Interviewer: The target is an IrrE N-terminal-like domain-containing protein from Eubacteriales: MNIPEIVRIGGVKYEVRYEEGLNNGTSLAYGHIDYDKTMIRLAPGLQSKQGECKTLLHEILHGVSKHFDLEIENDENTIDALARGLYMVIVDNPEMFGVVPQL

The starting nanobody, numbered sequentially, is: QVQLVESGGGLVQAGGSLRLSCTASGRTSSVRAFAWFRQAPGKEREFLATVVWGNGKTYYMDSVKGRFTISRDKGKNTVYLQMDSLKPEDTAVYYCTALSEDYPYKNYWGQGTQVTVSS

In silico complex, binder last:
């Protein structure tokens, strides 16, 4: 699984960028979603490629949760468990995720 | 779990220097980065500097670049903050934090050490 330059969440394009010294102002982070700037930032050099993919899914789930006003958006433990679980489903079932949905 | 203990805070005159230390214990092999934050009275916690544990790469906020230096000693599981040319606005509680792979998105925090810079 590769890190894309753009992720679409609820019709919004989020740019994906690496940022040195990534933090959210009050704590260090592996990743961060910025809703105002429509950007997902990833910390370089801290994780394996697999770890970066899980981090990206974590931020995507924040974005999805925000889009639907879900309470879990404020629950980092739940978001991260879902991200790790979804990552395993995706990598274990590539045929399911390799098919482009029809419009 | 990772435990962090800061030391080296105190009272210093403006223009002076201090060196803070932060020693990590517990499951330190899972730590990927260390950073220093500070919190002045009535303000939110503020990021200062970080060091990548594996390769020693550093990043600083513009407000402290050139005055503060973060460094590490992997053999002692210790991170330092050398603070030079201190100003009264640097008065705050200084916190060491660590980002670990064991608990994604969880920062471990020290208890803090007070730095007071008199004019």
């Amino acid at each position: 699984m590769n890190i894309p330059e753009i992720v679409r969440i609820g019709g919004v394009k989020y740019e994906v960028r690496y940022e040195e010294g990534l933090n959210n102002g009050t704590s260090l982070a592996y990743g961060h979603i910025d809703y105002d700037k429509t950007m997902i930032r990833l910390a370089p050099g801290l994780q394996s490629k697999q770890g970066e993919c899980k981090t990206l899914l974590h931020e995507i789930l924040h974005g999805v949760s925000k889009h639907f006003d879900l309470e879990i958006e404020n629950d980092e433990n739940t978001i991260d468990a879902l991200a790790r679980g979804l990552y395993m489903v995706i990598v274990d079932n590539p045929e399911m995720f390799g098919v482009v949905p029809q419009l | 779990q990772v435990q962090l203990v800061e030391s080296g805070g105190g009272l210093v005159q403006a223009g002076g220097s201090l060196r803070l230390s932060c020693t990590a214990s517990g499951r330190t092999s899972s730590v990927r980065a260390f950073a220093w934050f500070r919190q002045a009275p009535g303000k939110e916690r503020e990021f200062l500097a970080t060091v990548v544990w594996g390769n020693g790469k550093t990043y600083y906020m513009d407000s402290v670049k050139g005055r503060f230096t973060i460094s590490r000693d992997k053999g002692k599981n210790t991170v330092y903050l050398q603070m030079d040319s201190l100003k009264p606005e640097d008065t705050a509680v200084y916190y060491c934090t660590a980002l670990s792979e064991d608990y994604p998105y969880k920062n471990y925090w020290g208890q803090g050490t007070q730095v007071t810079v008199s004019s």

Designer: Every structure and binding outcome here is predicted from a modelled interface, and none is measured.

Interviewer: The first round makes p.Lys57Arg and p.Tyr59Phe in the binder's CDR2, and p.Glu101Ala in CDR3. What do the original residues touch?

Designer: Lys57 forms a salt bridge with target Glu20, Tyr59 rests against target Glu20 and Gly21, and Glu101 has a backbone hydrogen bond to target Tyr30. With the substitutions, predicted affinity rises, making this the incumbent. Those contacts persist, and Arg57 adds a hydrogen bond to the target's Pro44 backbone, though binder Trp109 leaves target Ser27. Arginine's broader bonding reach may help, but no substitution is isolated.

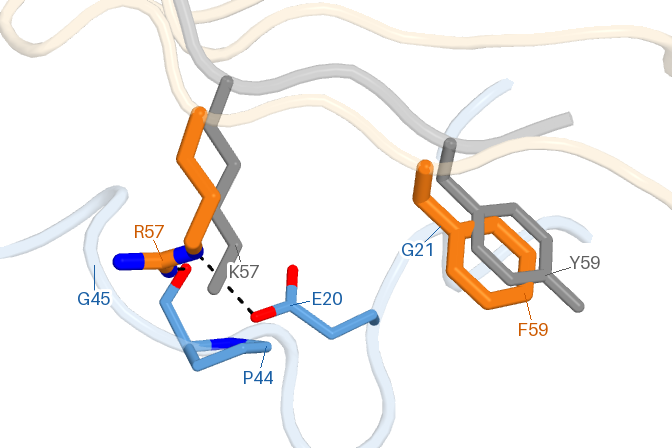
Substitutions p.Tyr59Phe and p.Lys57Arg by target Glu20, Gly21, Pro44 and Gly45, with old side chains gray, new ones orange and target residues blue. Here and below, any dashes link polar atoms that lie close in one sampled model; some don't hold up in repeat predictions, and the text doesn't count them.

Interviewer: What about p.Phe59Leu with p.Tyr103Gly? In CDR3, Tyr103 lies against target Asp80 and Arg84.

Designer: The pair is predicted to bind far worse. Leu59 loses target Gly21, Gly103 only grazes target Tyr30, and Arg57 loses its Pro44 bond. Removing aromatic surface at both sites probably outweighs the contacts that neighbouring CDR3 residues gain.

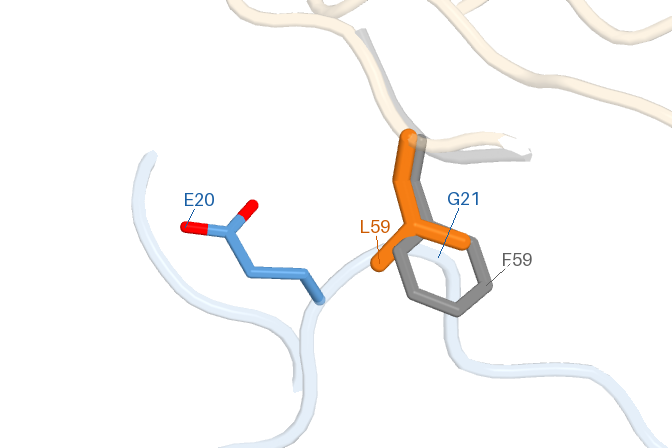
Substitution p.Phe59Leu by target Glu20 and Gly21.

Interviewer: Next come p.Ser100Val and p.Tyr105His in CDR3. Ser100 bonds to target Tyr30 through backbone, and Tyr105 leans on that same residue.

Designer: The modelled interface deteriorates. Val100 keeps the bond, while His105 merely brushes the target around Tyr30, His58 and Glu76. Looser packing could contribute, but either substitution may be responsible.

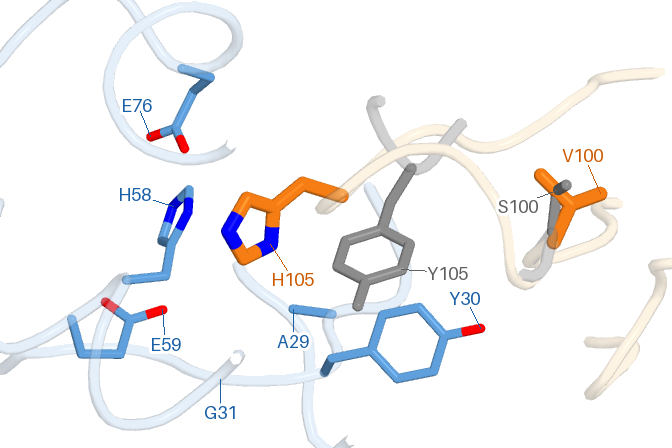
Substitutions p.Tyr105His and p.Ser100Val near target Tyr30, His58 and Glu76, with the old binder laid onto the new pose.

Interviewer: And p.Ser100Pro alone, at that backbone link to Tyr30?

Designer: Predicted affinity falls. Pro100 retains the link, but binder Ala101 loses its own, and binder Ala33 leaves target Leu46. Proline's ring may constrain the loop unfavourably.

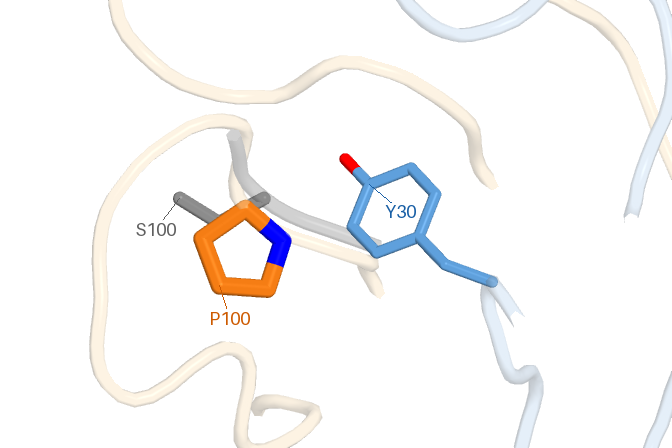
Substitution p.Ser100Pro by target Tyr30.

Interviewer: What does p.Arg57Gly do, given the arginine's bonds to target Glu20 and Pro44?

Designer: It is predicted to impair binding. Gly57 makes no lasting contact with the target. Losing the charge pair and hydrogen bond is the likely cost, despite added packing at target Ser27 and Leu28.

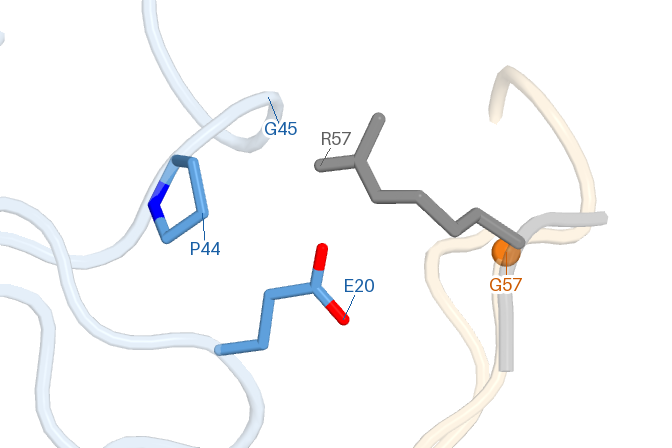
Substitution p.Arg57Gly by target Glu20, Pro44 and Gly45.

Interviewer: How does p.Ser100Asn fare at the backbone contact with Tyr30?

Designer: This variant is predicted to bind more weakly. The bond survives, so contacts don't explain it. Considering valine and proline too, serine's small size or backbone preferences may suit this position.

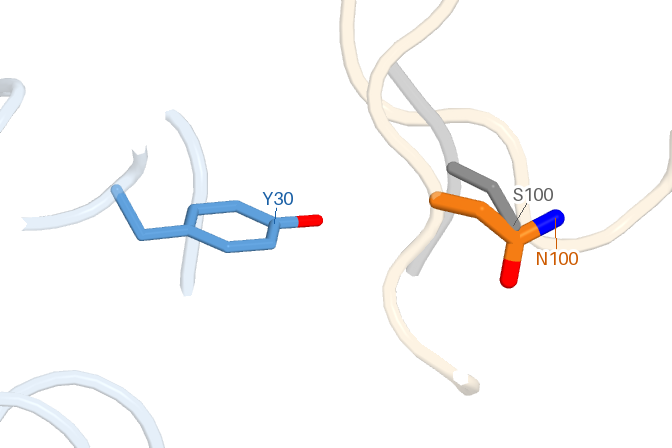
Substitution p.Ser100Asn by target Tyr30.

Interviewer: Leu99 in CDR3 nestles against target Leu28 and Tyr30. What happens with p.Leu99Trp?

Designer: Predicted affinity falls steeply, and the nanobody cannot be placed reliably. Tryptophan is hydrophobic too, but probably too bulky for this site.

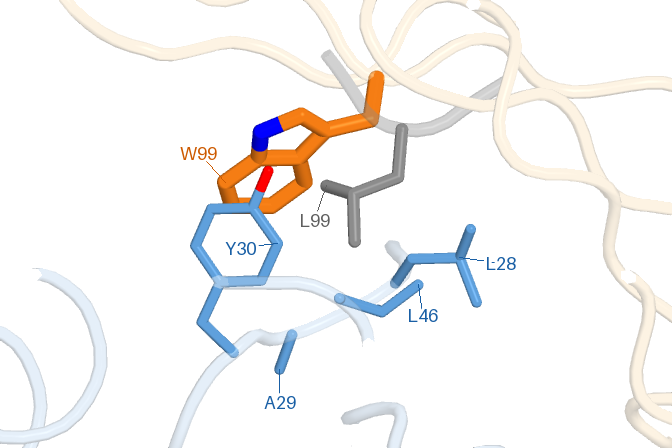
Substitution p.Leu99Trp by target Leu28, Ala29, Tyr30 and Leu46.

Interviewer: And p.Leu99Ile, against the same target residues?

Designer: That is predicted to improve binding and becomes the incumbent. Ile99 touches target Ala29 as well as Leu28 and Tyr30, and framework Phe37 reaches target Asn23 and Gly25. Binder Ala101 loses its Tyr30 bond and Asn107 leaves Leu28. Isoleucine's earlier branching seems to fit the hydrophobic patch without adding bulk.

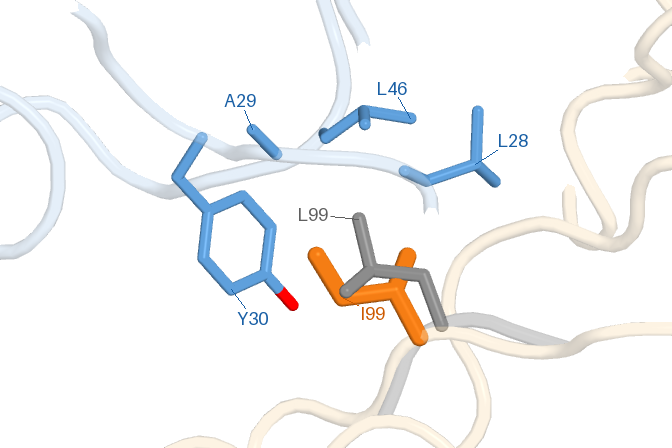
Substitution p.Leu99Ile by target Leu28, Ala29, Tyr30 and Leu46.

Interviewer: Thr50 in CDR2 only skims target Gly21 and Leu28. What comes of p.Thr50Ala?

Designer: The modelled interface deteriorates sharply, leaving no trustworthy arrangement. Such light contacts don't explain that; threonine may support the shape of the binding face.

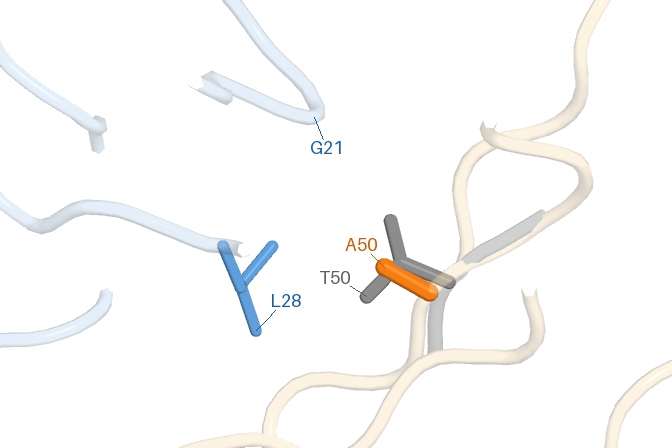
Substitution p.Thr50Ala by target Gly21 and Leu28.

Interviewer: Then there is p.Pro104Ile, at a CDR3 proline that just grazes target Asp80.

Designer: It is predicted to bind worse. Ile104 meets target Tyr30, Thr55 and Asp80, but binder Tyr103 loses target Arg84, and Phe37 loses Asn23 and Gly25. Proline may hold a loop shape that matters more than the extra local packing.

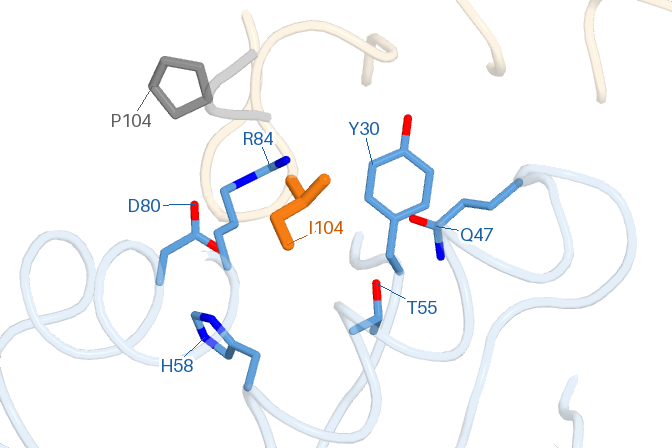
Substitution p.Pro104Ile near target Tyr30, Thr55, Asp80 and Arg84, with the old binder laid onto the new pose.

Interviewer: What about p.Phe59Arg with p.Asn107Arg? Phe59 covers target Glu20 and Gly21, while Asn107 in CDR3 touches target Ser27.

Designer: Together they are predicted to impair binding severely, with no dependable placement. Long, charged side chains may fit these packing sites poorly, though their effects can't be separated.

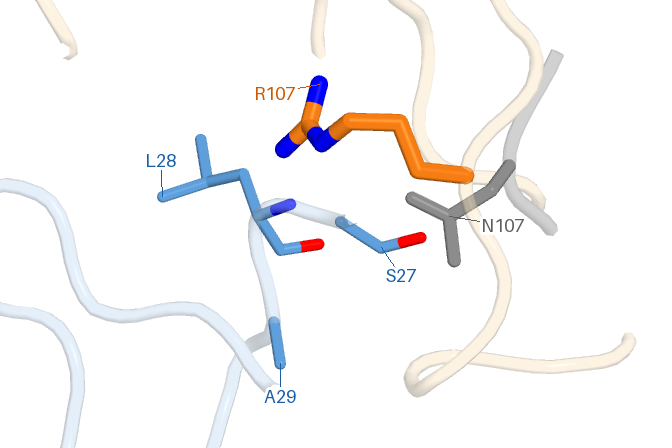
Substitution p.Asn107Arg by target Ser27, Leu28 and Ala29.

Interviewer: This round combines p.Arg32Trp in CDR1 with p.Val52Ile in CDR2. Arg32 brushes target Tyr30 and Leu46, and Val52 sits against Leu46.

Designer: Predicted affinity falls a long way, and the complex's geometry becomes uncertain. Either substitution, or both, could crowd Leu46.

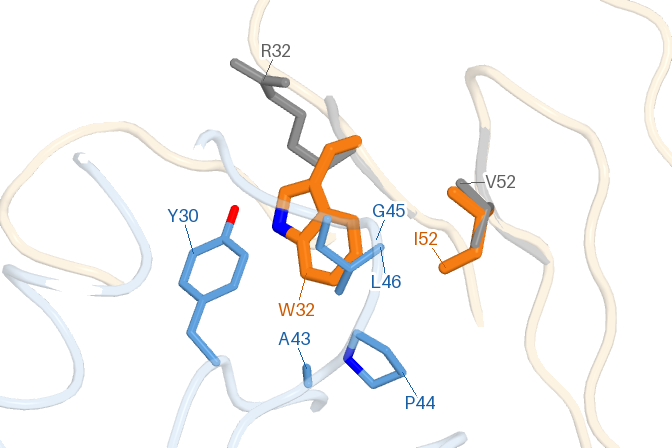
Substitutions p.Arg32Trp and p.Val52Ile near target Tyr30, Gly45 and Leu46, with the variant laid onto the earlier design's pose.

Interviewer: Tyr103 rests on target Arg84. How does p.Tyr103Ile compare?

Designer: It is predicted to bind more weakly. Ile103 still touches Arg84, so the contacts offer little explanation. A flat aromatic ring may suit arginine better than a branched chain does.

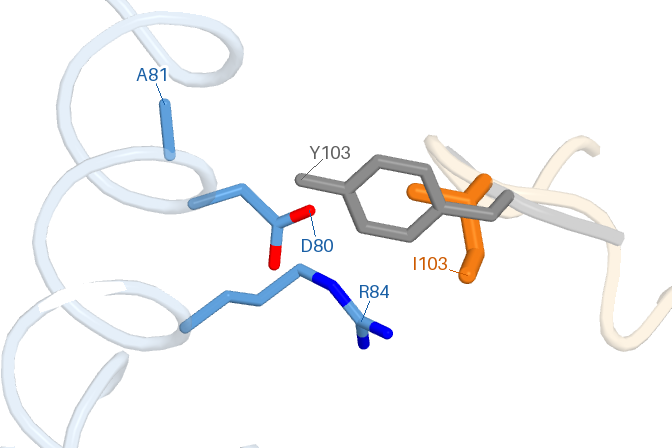
Substitution p.Tyr103Ile by target Asp80, Ala81 and Arg84.

Interviewer: And p.Tyr105Ala, where the ring meets target Tyr30?

Designer: The modelled interface improves, giving a new incumbent. Ala105 still touches Tyr30, binder Ala101 regains its backbone bond there, and binder Asp102 gains packing and a backbone hydrogen bond with target Gln47. A small side chain may let CDR3 settle closer, in a way histidine's ring might not.

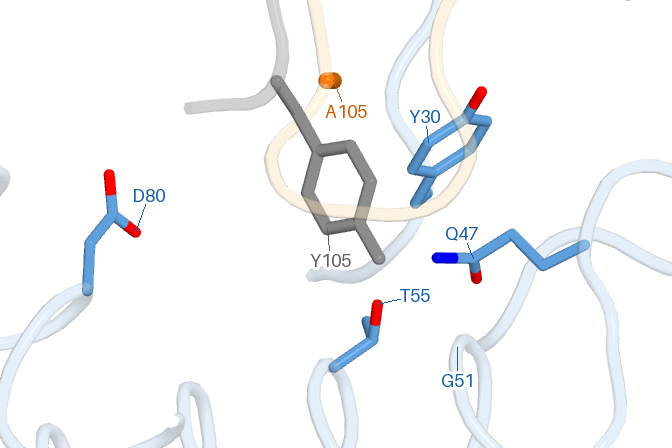
Substitution p.Tyr105Ala near target Tyr30, Gln47, Thr55 and Asp80.

Interviewer: What of p.Val52Thr, beside target Leu46?

Designer: Predicted affinity falls. Thr52 stays against Leu46, while binder Asp102 loses contact with target Ser48. Threonine resembles valine in shape, but its hydroxyl is probably a poorer neighbour for leucine.

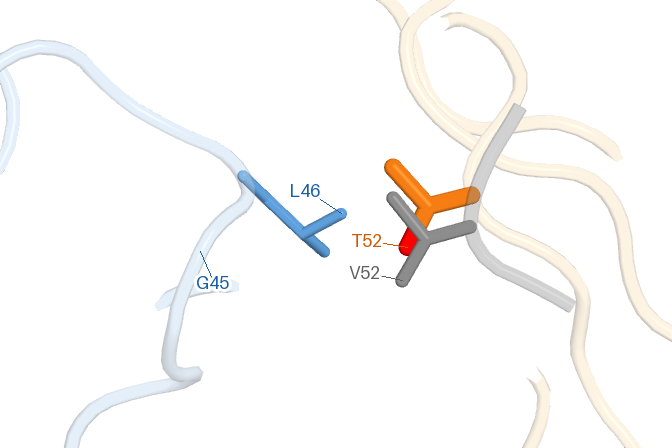
Substitution p.Val52Thr by target Gly45 and Leu46.

Interviewer: Now p.Arg32Lys comes with p.Ala101Glu, restoring the starting glutamate. Here Arg32 touches target Leu46 and hydrogen-bonds to its backbone, while Ala101 has its backbone bond to target Tyr30.

Designer: The pair is predicted to bind more tightly and takes over as incumbent. Lys32 keeps the packing without the hydrogen bond, and Glu101 keeps the Tyr30 bond. These contacts don't account for the gain, and neither substitution can take the credit.

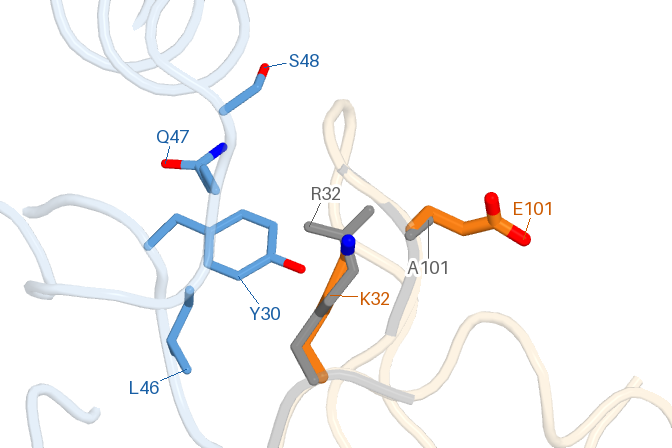
Substitutions p.Arg32Lys and p.Ala101Glu near target Tyr30, Leu46, Gln47 and Ser48.

Interviewer: How about p.Ala33Ser in CDR1 with p.Thr50Glu? Ala33 adjoins target Leu46, and Thr50 lightly touches target Gly21 and Leu28.

Designer: They are predicted to bind much worse. Ser33 remains against Leu46, and Glu50 bonds to the Gly21 backbone and presses on Leu28. Burying polar groups beside leucines may cost more than that bond returns. Threonine's possible supporting role could also be lost, as with alanine.

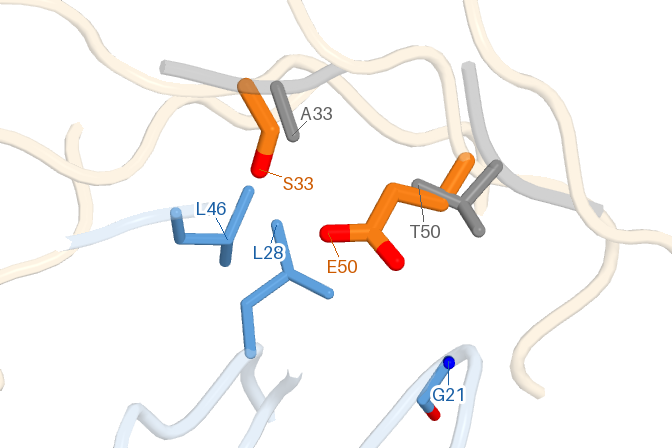
Substitutions p.Thr50Glu and p.Ala33Ser near target Gly21, Leu28 and Leu46.

Interviewer: Which design comes out best overall?

Designer: The incumbent from round sixteen, predicted to bind far better than the start, with a confidently modelled interface. It carries p.Arg32Lys, p.Lys57Arg, p.Tyr59Phe, p.Leu99Ile and p.Tyr105Ala.

Its sequence is: QVQLVESGGGLVQAGGSLRLSCTASGRTSSVKAFAWFRQAPGKEREFLATVVWGNGRTFYMDSVKGRFTISRDKGKNTVYLQMDSLKPEDTAVYYCTAISEDYPAKNYWGQGTQVTVSS

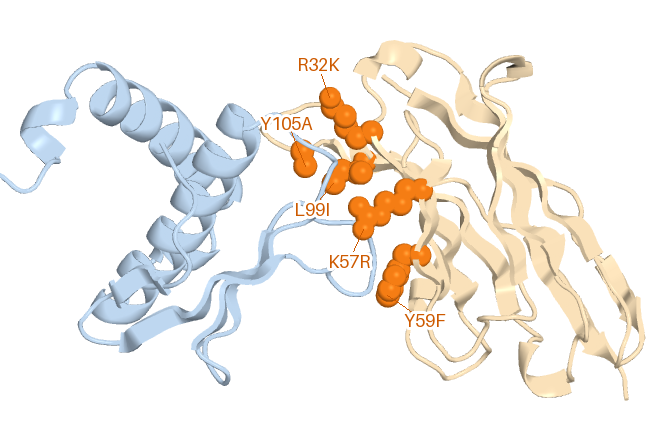
The whole final complex, with the target pale blue, the binder pale orange and side chains that differ from the start as orange spheres.

Interviewer: So what does this target want from a binder?

Designer: The predictions favor compact hydrophobic side chains on its loops: binder Ile99 against target Leu28, Ala29 and Tyr30, and binder Ala33 and Val52 against target Leu46. Framework Phe37 covers the target's Asn23 to Ser27 stretch. Binder Arg57 supplies a positive partner for target Glu20, with aromatic Phe59 alongside.

In CDR3, they favor Ser100 and Glu101 bonding through backbone to target Tyr30, and Asp102 bonding to target Gln47, Ser48 and Gly51. Binder Tyr103 lies against the helices, touching target Lys54, Thr55 and Arg84 and hydrogen-bonding to His58 and Asp80. Position 104 appears to need proline's stiffness, and 105 a small side chain.

The predictions argue against bulk at binder position 99, polarity at 52, stripping the side chain from 57, and replacing Thr50, Ser100, Tyr103 or Pro104, even when the replacement offers new contacts.